The target is a nuclear transport factor 2 family protein from Pseudonocardia.

Target sequence: MTDIQAFADRYVAIWNEADPATRRAAVDELWAPDATEYTDTREHRGHAALRERVRSSHDELVADKGYRFHRDGPAHGHHGTVAFRAVMRPAAGGDVEWSALIVARLDDEGRIREDHQFALAP

Starting minibinder sequence: MSEAEEAFLRRFEDFADERIRRARRTGSPSSVAYLQQHYSRARELFARLAREDLDGAEYILEFYMRSQR

Predicted starting complex, target first:
């Protein structure tokens, strides 16, 4: 049985990780080599694109603007599909300023084959 | 596809259609185009989930619809 709560925590933690080498390694471990992430406007296929996708969001939102990501509530899963909510709020304190529903489809090794971020309306 | 799977996808499509109708009344053409692409992607995902595991797909759809309010 895949520990879907730990998976969701690892997913969120990548976006908060300040060390570039650690963050890149986490991307390579979490996503399968040919995985695709779909956001509302783009898709990012393969480790190189995923590393850049994660780096860009971390640098802008966490490092530059001082936000931090958290899981919002429990993860839910069924037969290799995991869904959970993620939220963004100021690390110094404050209200949620962005949230998304994350749906990830995992391979037999528990790595992401594809994931979807569905940004939530305020 | 089973009748249950068809009913599931109809629930999603009814939700998406209402959101698009609202956007056509109040939004720009680019906002409508964005939502059409968004719901097309979501529909494809939910069709795959329902075929593999309808009970799981219904569980995930609940969270999706609540998140899109």
């Amino acid at each position: 049985m895949t520990d879907i709560q730990a998976f969701a925590d690892r997913y969120v933690a990548i976006w908060n990780e300040a060390d570039p080498a650690t963050r890149r390694a986490a991307v390579d471990e979490l996503w399968a080599p040919d995985a695709t992430e779909y956001t509302d406007t783009r898709e990012h296929r393969g480790h190189a694109a995923l590393r850049e996708r994660v780096r860009s969001s971390h640098d802008e939102l966490v490092a530059d603007k001082g936000y931090r990501f958290h899981r919002d509530g429990p993860a839910h899963g069924h037969h290799g599909t995991v869904a959970f909510r993620a939220v963004m709020r100021p690390a110094a304190g404050g209200d949620v300023e962005w949230s998304a529903l994350i749906v990830a489809r995992l391979d037999d090794e528990g790595r992401i084959r594809e994931d979807h971020q569905f940004a939530l309306a305020p | 596809m089973s009748e249950a799977e068809e009913a599931f996808l109809r629930r999603f499509e009814d939700f998406a259609d209402e959101r698009i109708r609202r956007a056509r009344r109040t939004g720009s053409p680019s906002s409508v185009a964005y939502l059409q692409q968004h719901y097309s992607r979501a529909r494809e995902l939910f069709a795959r989930l329902a075929r593999e595991d309808l009970d799981g797909a219904e569980y995930i759809l609940e969270f999706y619809m609540r998140s899109q309010r």

All structures and effects on binding described here are computed predictions, not laboratory measurements.

## Mutant 1: D53T and Q68H

The binder's loop residue D53 hydrogen-bonds to target H78 and H79, while Q68, on its third helix, grazes target A119 and L120. What do D53T and Q68H do?

Result: The modelled interaction is about the same. T53 rests against H79 without the hydrogen bonds, and H68 leans on L120. Either both changes matter little or they cancel. The starting design remains the baseline.

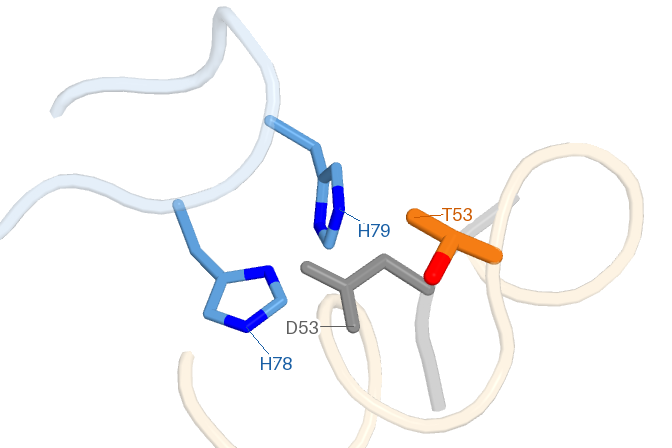
D53T near target H78 and H79, with the old side chain in gray, the new one in orange and target residues in blue. Here and below, any dashes link polar atoms that lie close in one sampled model; a bond that most other predictions lack is treated as absent in the text.

## Mutant 2: R48E and Q68F

On the binder's second helix, R48 forms a salt bridge with target E114 but lies near the like charge of target R105. Q68 only brushes target L120. How does R48E fare alongside Q68F?

Result: The modelled interaction gets much stronger, and this mutant becomes the baseline. E48 pairs with R105, and F68 packs against L120. Relief of charge repulsion and added hydrophobic contact are both plausible causes.

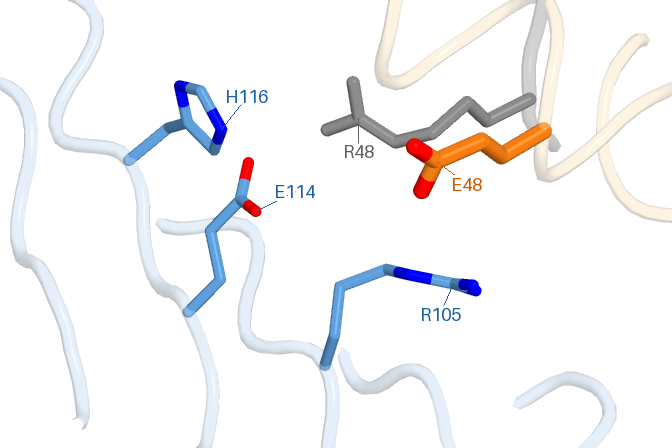
R48E with target R105, E114 and H116.

## Mutant 3: R41W and I60K

Binder R41, on the second helix, hydrogen-bonds to target Y38 and pairs with E114. I60, on the third, lies against target H78 and A83. What follows from R41W with I60K?

Result: The modelled interaction gets far weaker, with no reliable placement of the binder. Tryptophan cannot keep arginine's salt bridge, and lysine brings charge to a packing position; either could be responsible. The baseline stays.

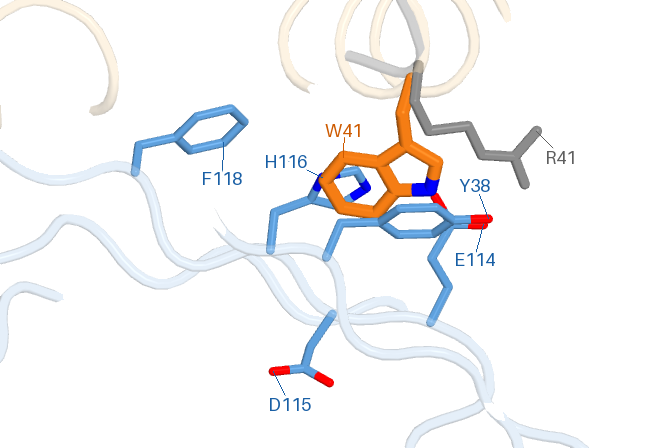
R41W laid onto the earlier pose, with target Y38, E114, H116 and F118.

## Mutant 4: L35N and R69K

The binder's L35, on the second helix, rests on target D40, and its terminal R69 has no lasting contact. Do L35N and R69K matter?

Result: Both are dropped, as the modelled interaction becomes much weaker. N35 hardly reaches D40, and binder H38 loses a hydrogen bond to that residue. Asparagine's poorer fit in a helix may contribute, though the contacts only partly explain so large an effect.

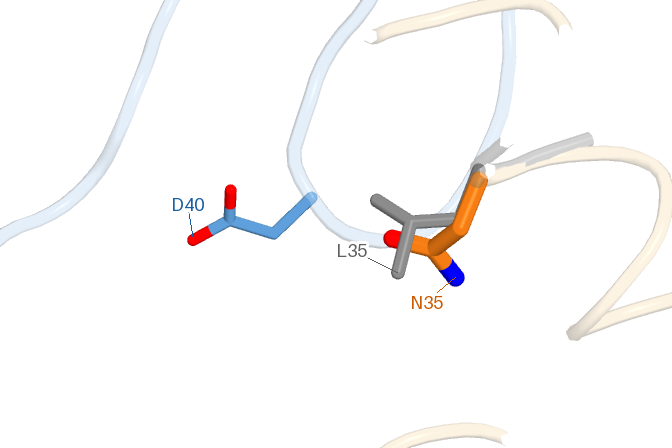
L35N near target D40, with the old binder laid onto the new pose.

## Mutant 5: Y34F and Q37H

Also on the second helix, binder Y34 packs against target D40 and T41, while Q37 has no steady partner. Where do Y34F and Q37H lead?

Result: The modelled interaction gets stronger, giving a new baseline. F34 lies along the target from D40 to E43, and H37 hydrogen-bonds to E43. Broader coverage of this stretch probably helps, but neither mutation can take sole credit.

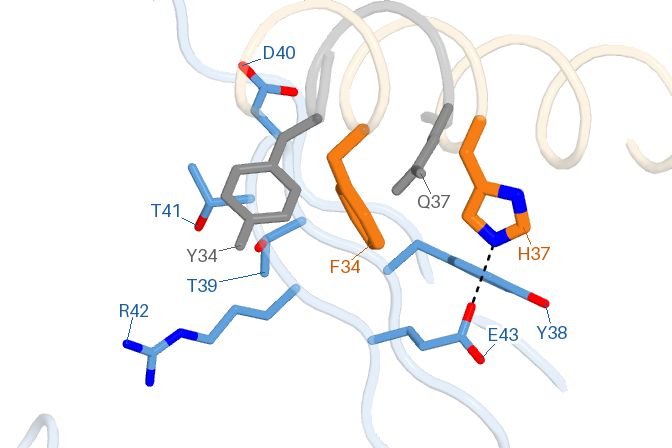
Y34F and Q37H beside target Y38 through E43.

## Mutant 6: H38Q and S67V

Binder H38, on the second helix, hydrogen-bonds to target T39, D40 and H116 and touches F118. S67, on the third, hydrogen-bonds to target R85 and touches L120. What happens with H38Q and S67V?

Result: A stronger modelled interaction makes this the baseline. The binder shifts, with Q38 hydrogen-bonding to D40 and the A119 backbone, and V67 packing against R85, L101 and L120. Binder R41 gains backbone hydrogen bonds to target Y38 and T39, while F34 leaves target T41 through E43. Valine likely suits the leucines better than serine, though the rearranged polar contacts may matter as much.

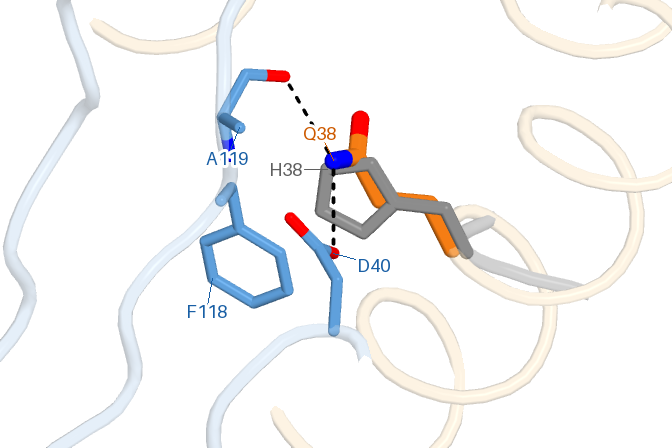
H38Q with target D40, F118 and A119, the old binder laid onto the new pose.

## Mutant 7: F34M and A42L

Binder F34 now touches target D40, A121 and P122, and A42, on the same helix, sits against target F118. How does the interface respond to F34M and A42L?

Result: The modelled interaction gets much weaker, so the baseline holds. M34 moves toward target Y38, T41 and R42, and L42 reaches V103. The binder shifts, and its Q38 loses hydrogen bonds to D40 and A119. Leucine may be too bulky here, or methionine a poor substitute for the ring.

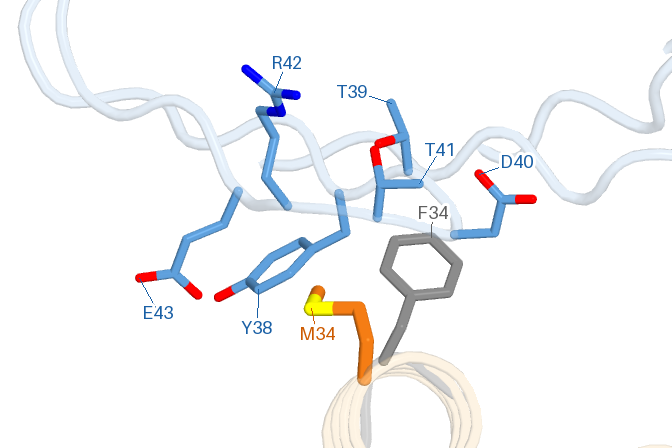
F34M beside target Y38 through E43, the old binder laid onto the new pose.

## Mutant 8: R21E and R25Q

R21 and R25, on the binder's first helix, make no regular contact with the target. What is the effect of R21E and R25Q?

Result: The modelled interaction is essentially unchanged, as is the baseline. Neither new side chain engages the target, which probably explains why the change in charge is tolerated.

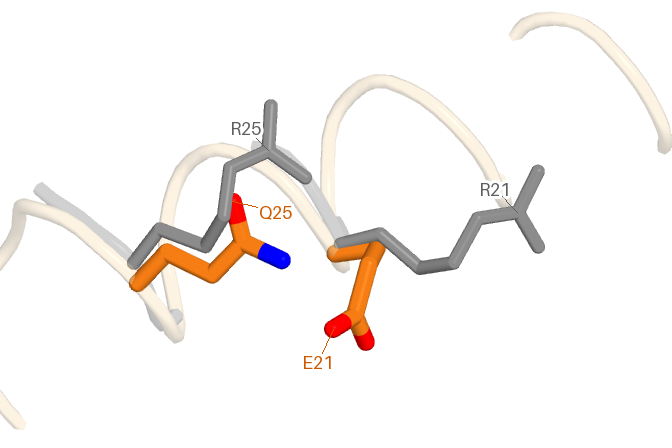
R21E and R25Q, with no target residue close enough to draw.

## Mutant 9: L45K and Y59K

Binder L45, on the second helix, packs against target V103, H116 and F118. Y59, on the third, hydrogen-bonds to target H76 and touches G77. What comes of L45K and Y59K?

Result: The modelled interaction becomes far weaker, and the binder finds no dependable pose. Burying a charge against V103 and F118 is a likely cost, although K59 could contribute. Neither mutation is kept.

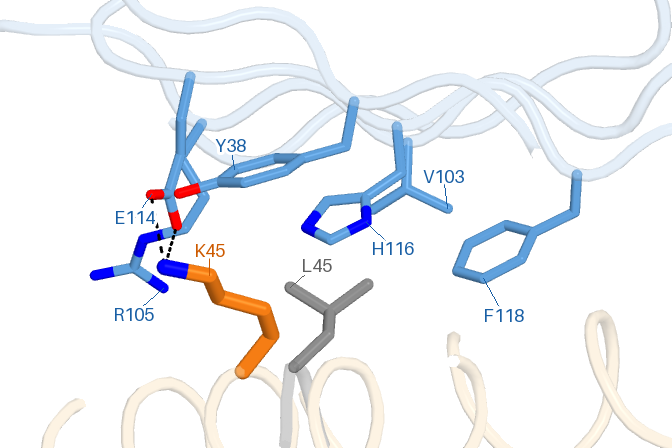
L45K with target V103, R105, H116 and F118.

## Mutant 10: D55E and Y59V

On the binder's third helix, D55 skims target H78, and Y59 lies against H76 and G77. How do D55E and Y59V compare with the baseline?

Result: There is little change in the modelled interaction, and the baseline stays. E55 packs against H78, while V59 loses H76 and scarcely meets G77. Tyrosine's hydrogen bond appears dispensable, unless E55 compensates.

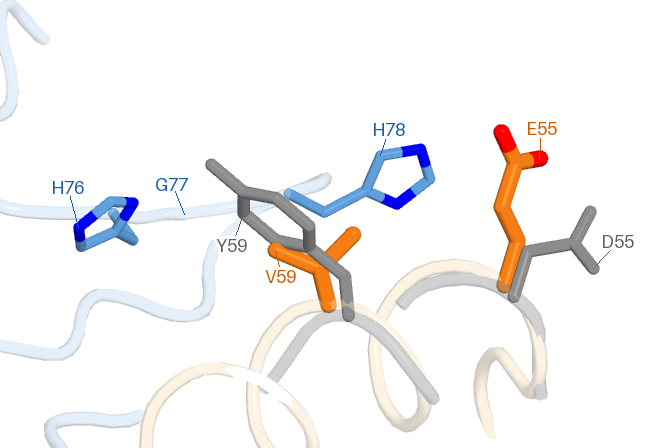
Y59V and D55E with target H76, G77 and H78.

## Mutant 11: Q38A and L45A

Binder Q38 hydrogen-bonds to target D40 and A119, and L45 covers target V103, H116 and F118. What do Q38A and L45A produce?

Result: A much weaker modelled interaction leaves the baseline in place. A38 makes only glancing contacts, A45 touches R105 instead, and the shifted binder loses R41's hydrogen bonds to the target Y38 and T39 backbone. Polar anchoring and hydrophobic packing disappear together, so their costs cannot be separated.

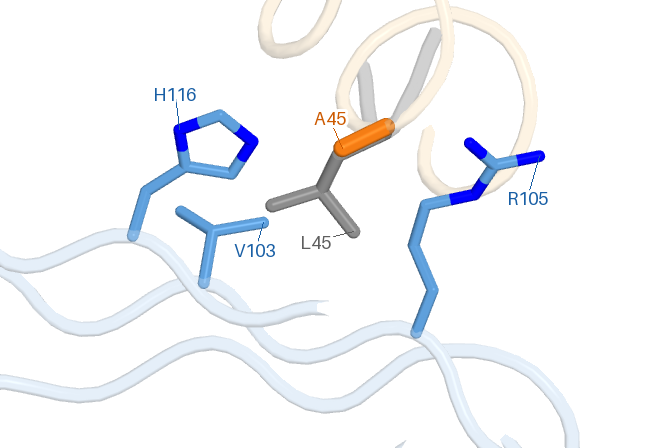
L45A with target V103, R105 and H116, the old binder laid onto the new pose.

## Mutant 12: S31G and E52N

On the binder's second helix, S31 has no steady target contact, and E52 forms salt bridges with target R105 and R113. What changes with S31G and E52N?

Result: The modelled interaction gets far weaker, and the pair is set aside. N52 only grazes R105, and binder Q38 loses its hydrogen bond to target D40. The missing acid is a likely cause, but glycine may also loosen the helix.

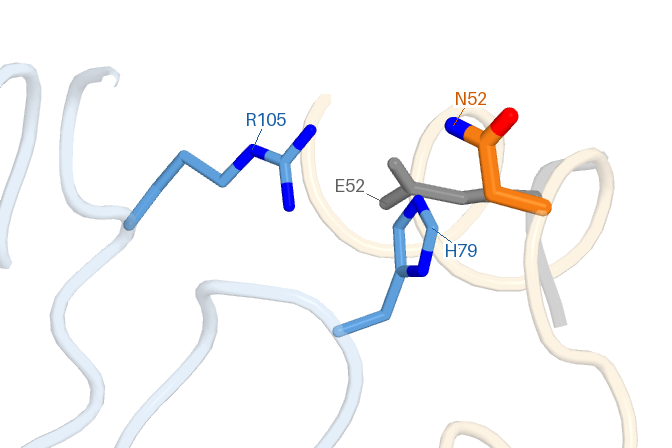
E52N with target H79 and R105, the old binder laid onto the new pose.

## Mutant 13: E48P and F68W

Binder E48 pairs with target R105, near the like charge of E114. F68 now packs against target L101, F118 and L120. How do E48P and F68W fare?

Result: The baseline stands, because the modelled interaction is much weaker. P48 hardly meets R105, and W68 retains only L120. Proline probably distorts the helix, and tryptophan may not fit where phenylalanine does.

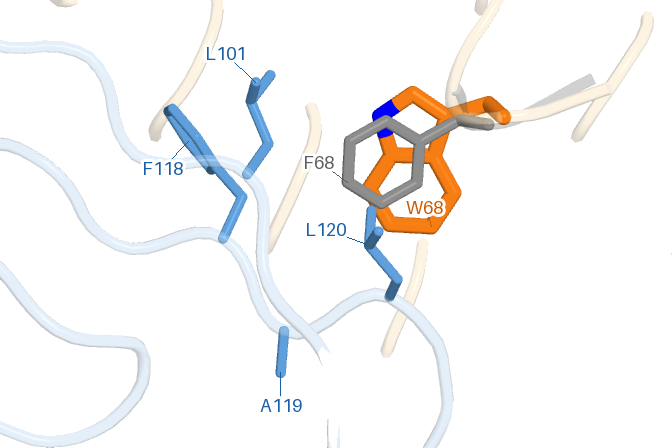
F68W with target L101, F118, A119 and L120.

## Mutant 14: E52W and F68V

Binder E52 pairs with target R105 and R113, and F68 spans L101, F118 and L120. What happens under E52W and F68V?

Result: The modelled interaction gets much weaker, and neither is carried forward. W52 lies against H78 and H79, V68 reaches only L120, and the binder shifts, breaking Q38's hydrogen bonds. Lost charge pairing and reduced packing could both contribute.

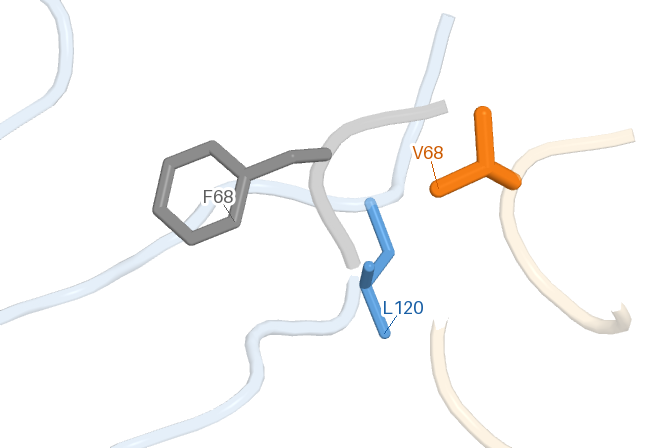
F68V near target L120, the old binder laid onto the new pose.

## Mutant 15: E48N and F68I

Binder E48 has its salt bridge to target R105, and F68 its contacts with L101, F118 and L120. Where do E48N and F68I leave the design?

Result: The modelled interaction gets weaker, so the baseline continues. N48 only brushes R105, I68 keeps just L120, and binder V67 loses target L101. Isoleucine seems unable to cover the same surface as the ring, though the lost salt bridge is also a candidate.

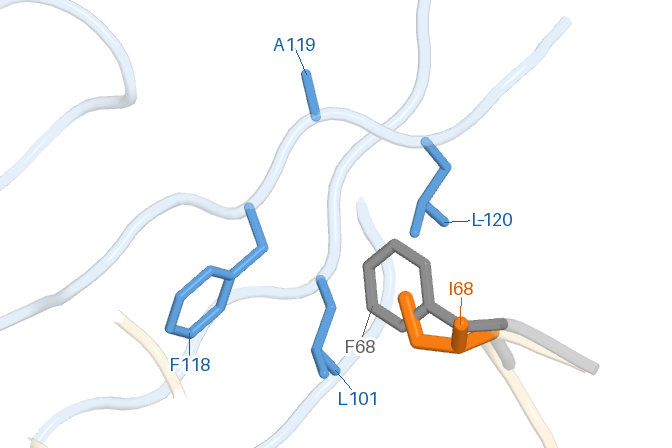
F68I with target L101, F118, A119 and L120.

## Mutant 16: E48N and Y59H

Binder E48 pairs with target R105, while Y59 hydrogen-bonds to target H76. What if E48N comes with Y59H?

Result: The modelled interaction holds about level, and the baseline is retained. N48 again barely reaches R105, and H59 has no lasting contact. Both original contacts thus seem dispensable, pointing to F68I as the main cost in mutant 15. Mutant 2 may likewise owe more to F68, or to removing arginine, than to the new salt bridge.

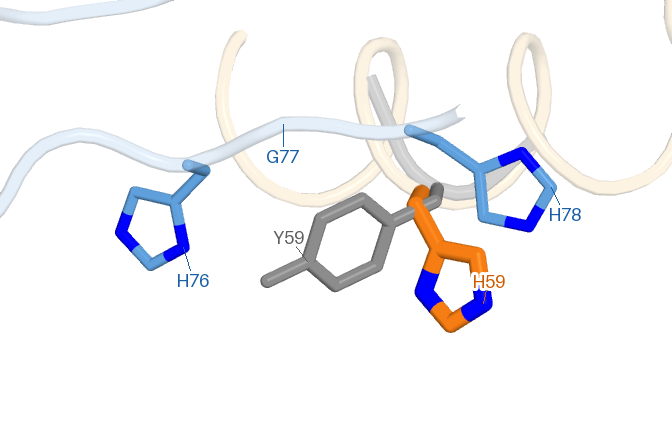
Y59H with target H76, G77 and H78.

## Mutant 17: R41Y and F68I

Binder R41 now pairs with target D40 and hydrogen-bonds to the backbone of Y38, T39 and Q117. F68 rests on target L101, F118 and L120. What do R41Y and F68I do together?

Result: The modelled interaction becomes far weaker, and the baseline stays. Y41 packs against Y38 and F118 and hydrogen-bonds to H116, but lacks arginine's salt bridge and backbone bonds. I68 again touches only L120. The loss exceeds that of mutant 15, which shares F68I, suggesting that R41 matters in its own right.

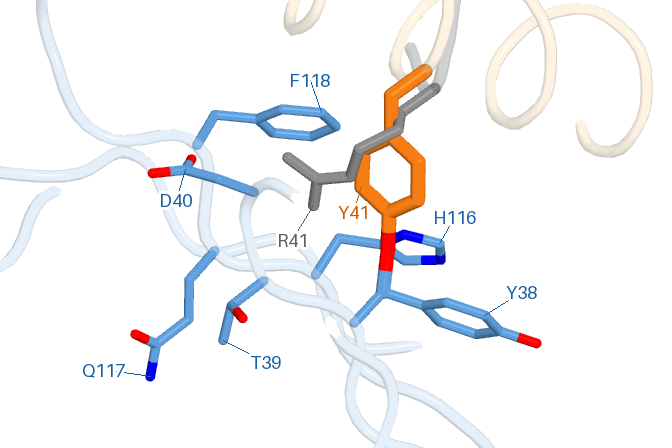
R41Y with target Y38, T39, D40, H116, Q117 and F118.

## What this target wants

The best design is mutant 6, carrying Y34F, Q37H, H38Q, R48E, S67V and Q68F. Its modelled interaction is far stronger than the starting design's, and its interface is confidently predicted.

Final sequence: MSEAEEAFLRRFEDFADERIRRARRTGSPSSVAFLQHQYSRARELFAELAREDLDGAEYILEFYMRVFR

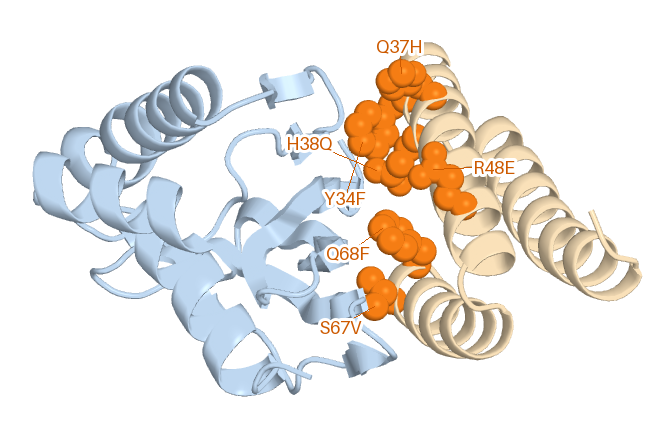
The final complex, with the target in pale blue, the binder in pale orange and side chains that differ from the start as orange spheres.

The predictions favor hydrophobic side chains from the binder's second and third helices over the target's sheet, though every mutation comes paired, so individual preferences are inferences. Binder L45 covers target V103 and F118, with a small A42 alongside, and I60 and F63 pack around target A83. V67 and F68 cover target L101 and L120, where phenylalanine appears to fit better than tryptophan, valine or isoleucine.

Near target D40, the predictions favor binder F34 for packing, H37 and Q38 for hydrogen bonds, and R41 for a salt bridge and backbone bonds. Near target R105 and R113, they favor an acid at binder position 52 and an acidic or neutral polar residue at 48. Binder positions 21, 25 and 59 appear more forgiving.

The predictions argue against lysine at binder positions 45 and 60, trimming 38 and 45 to alanine, aromatic replacements for R41, and proline, glycine or the L35N mutation in the second helix.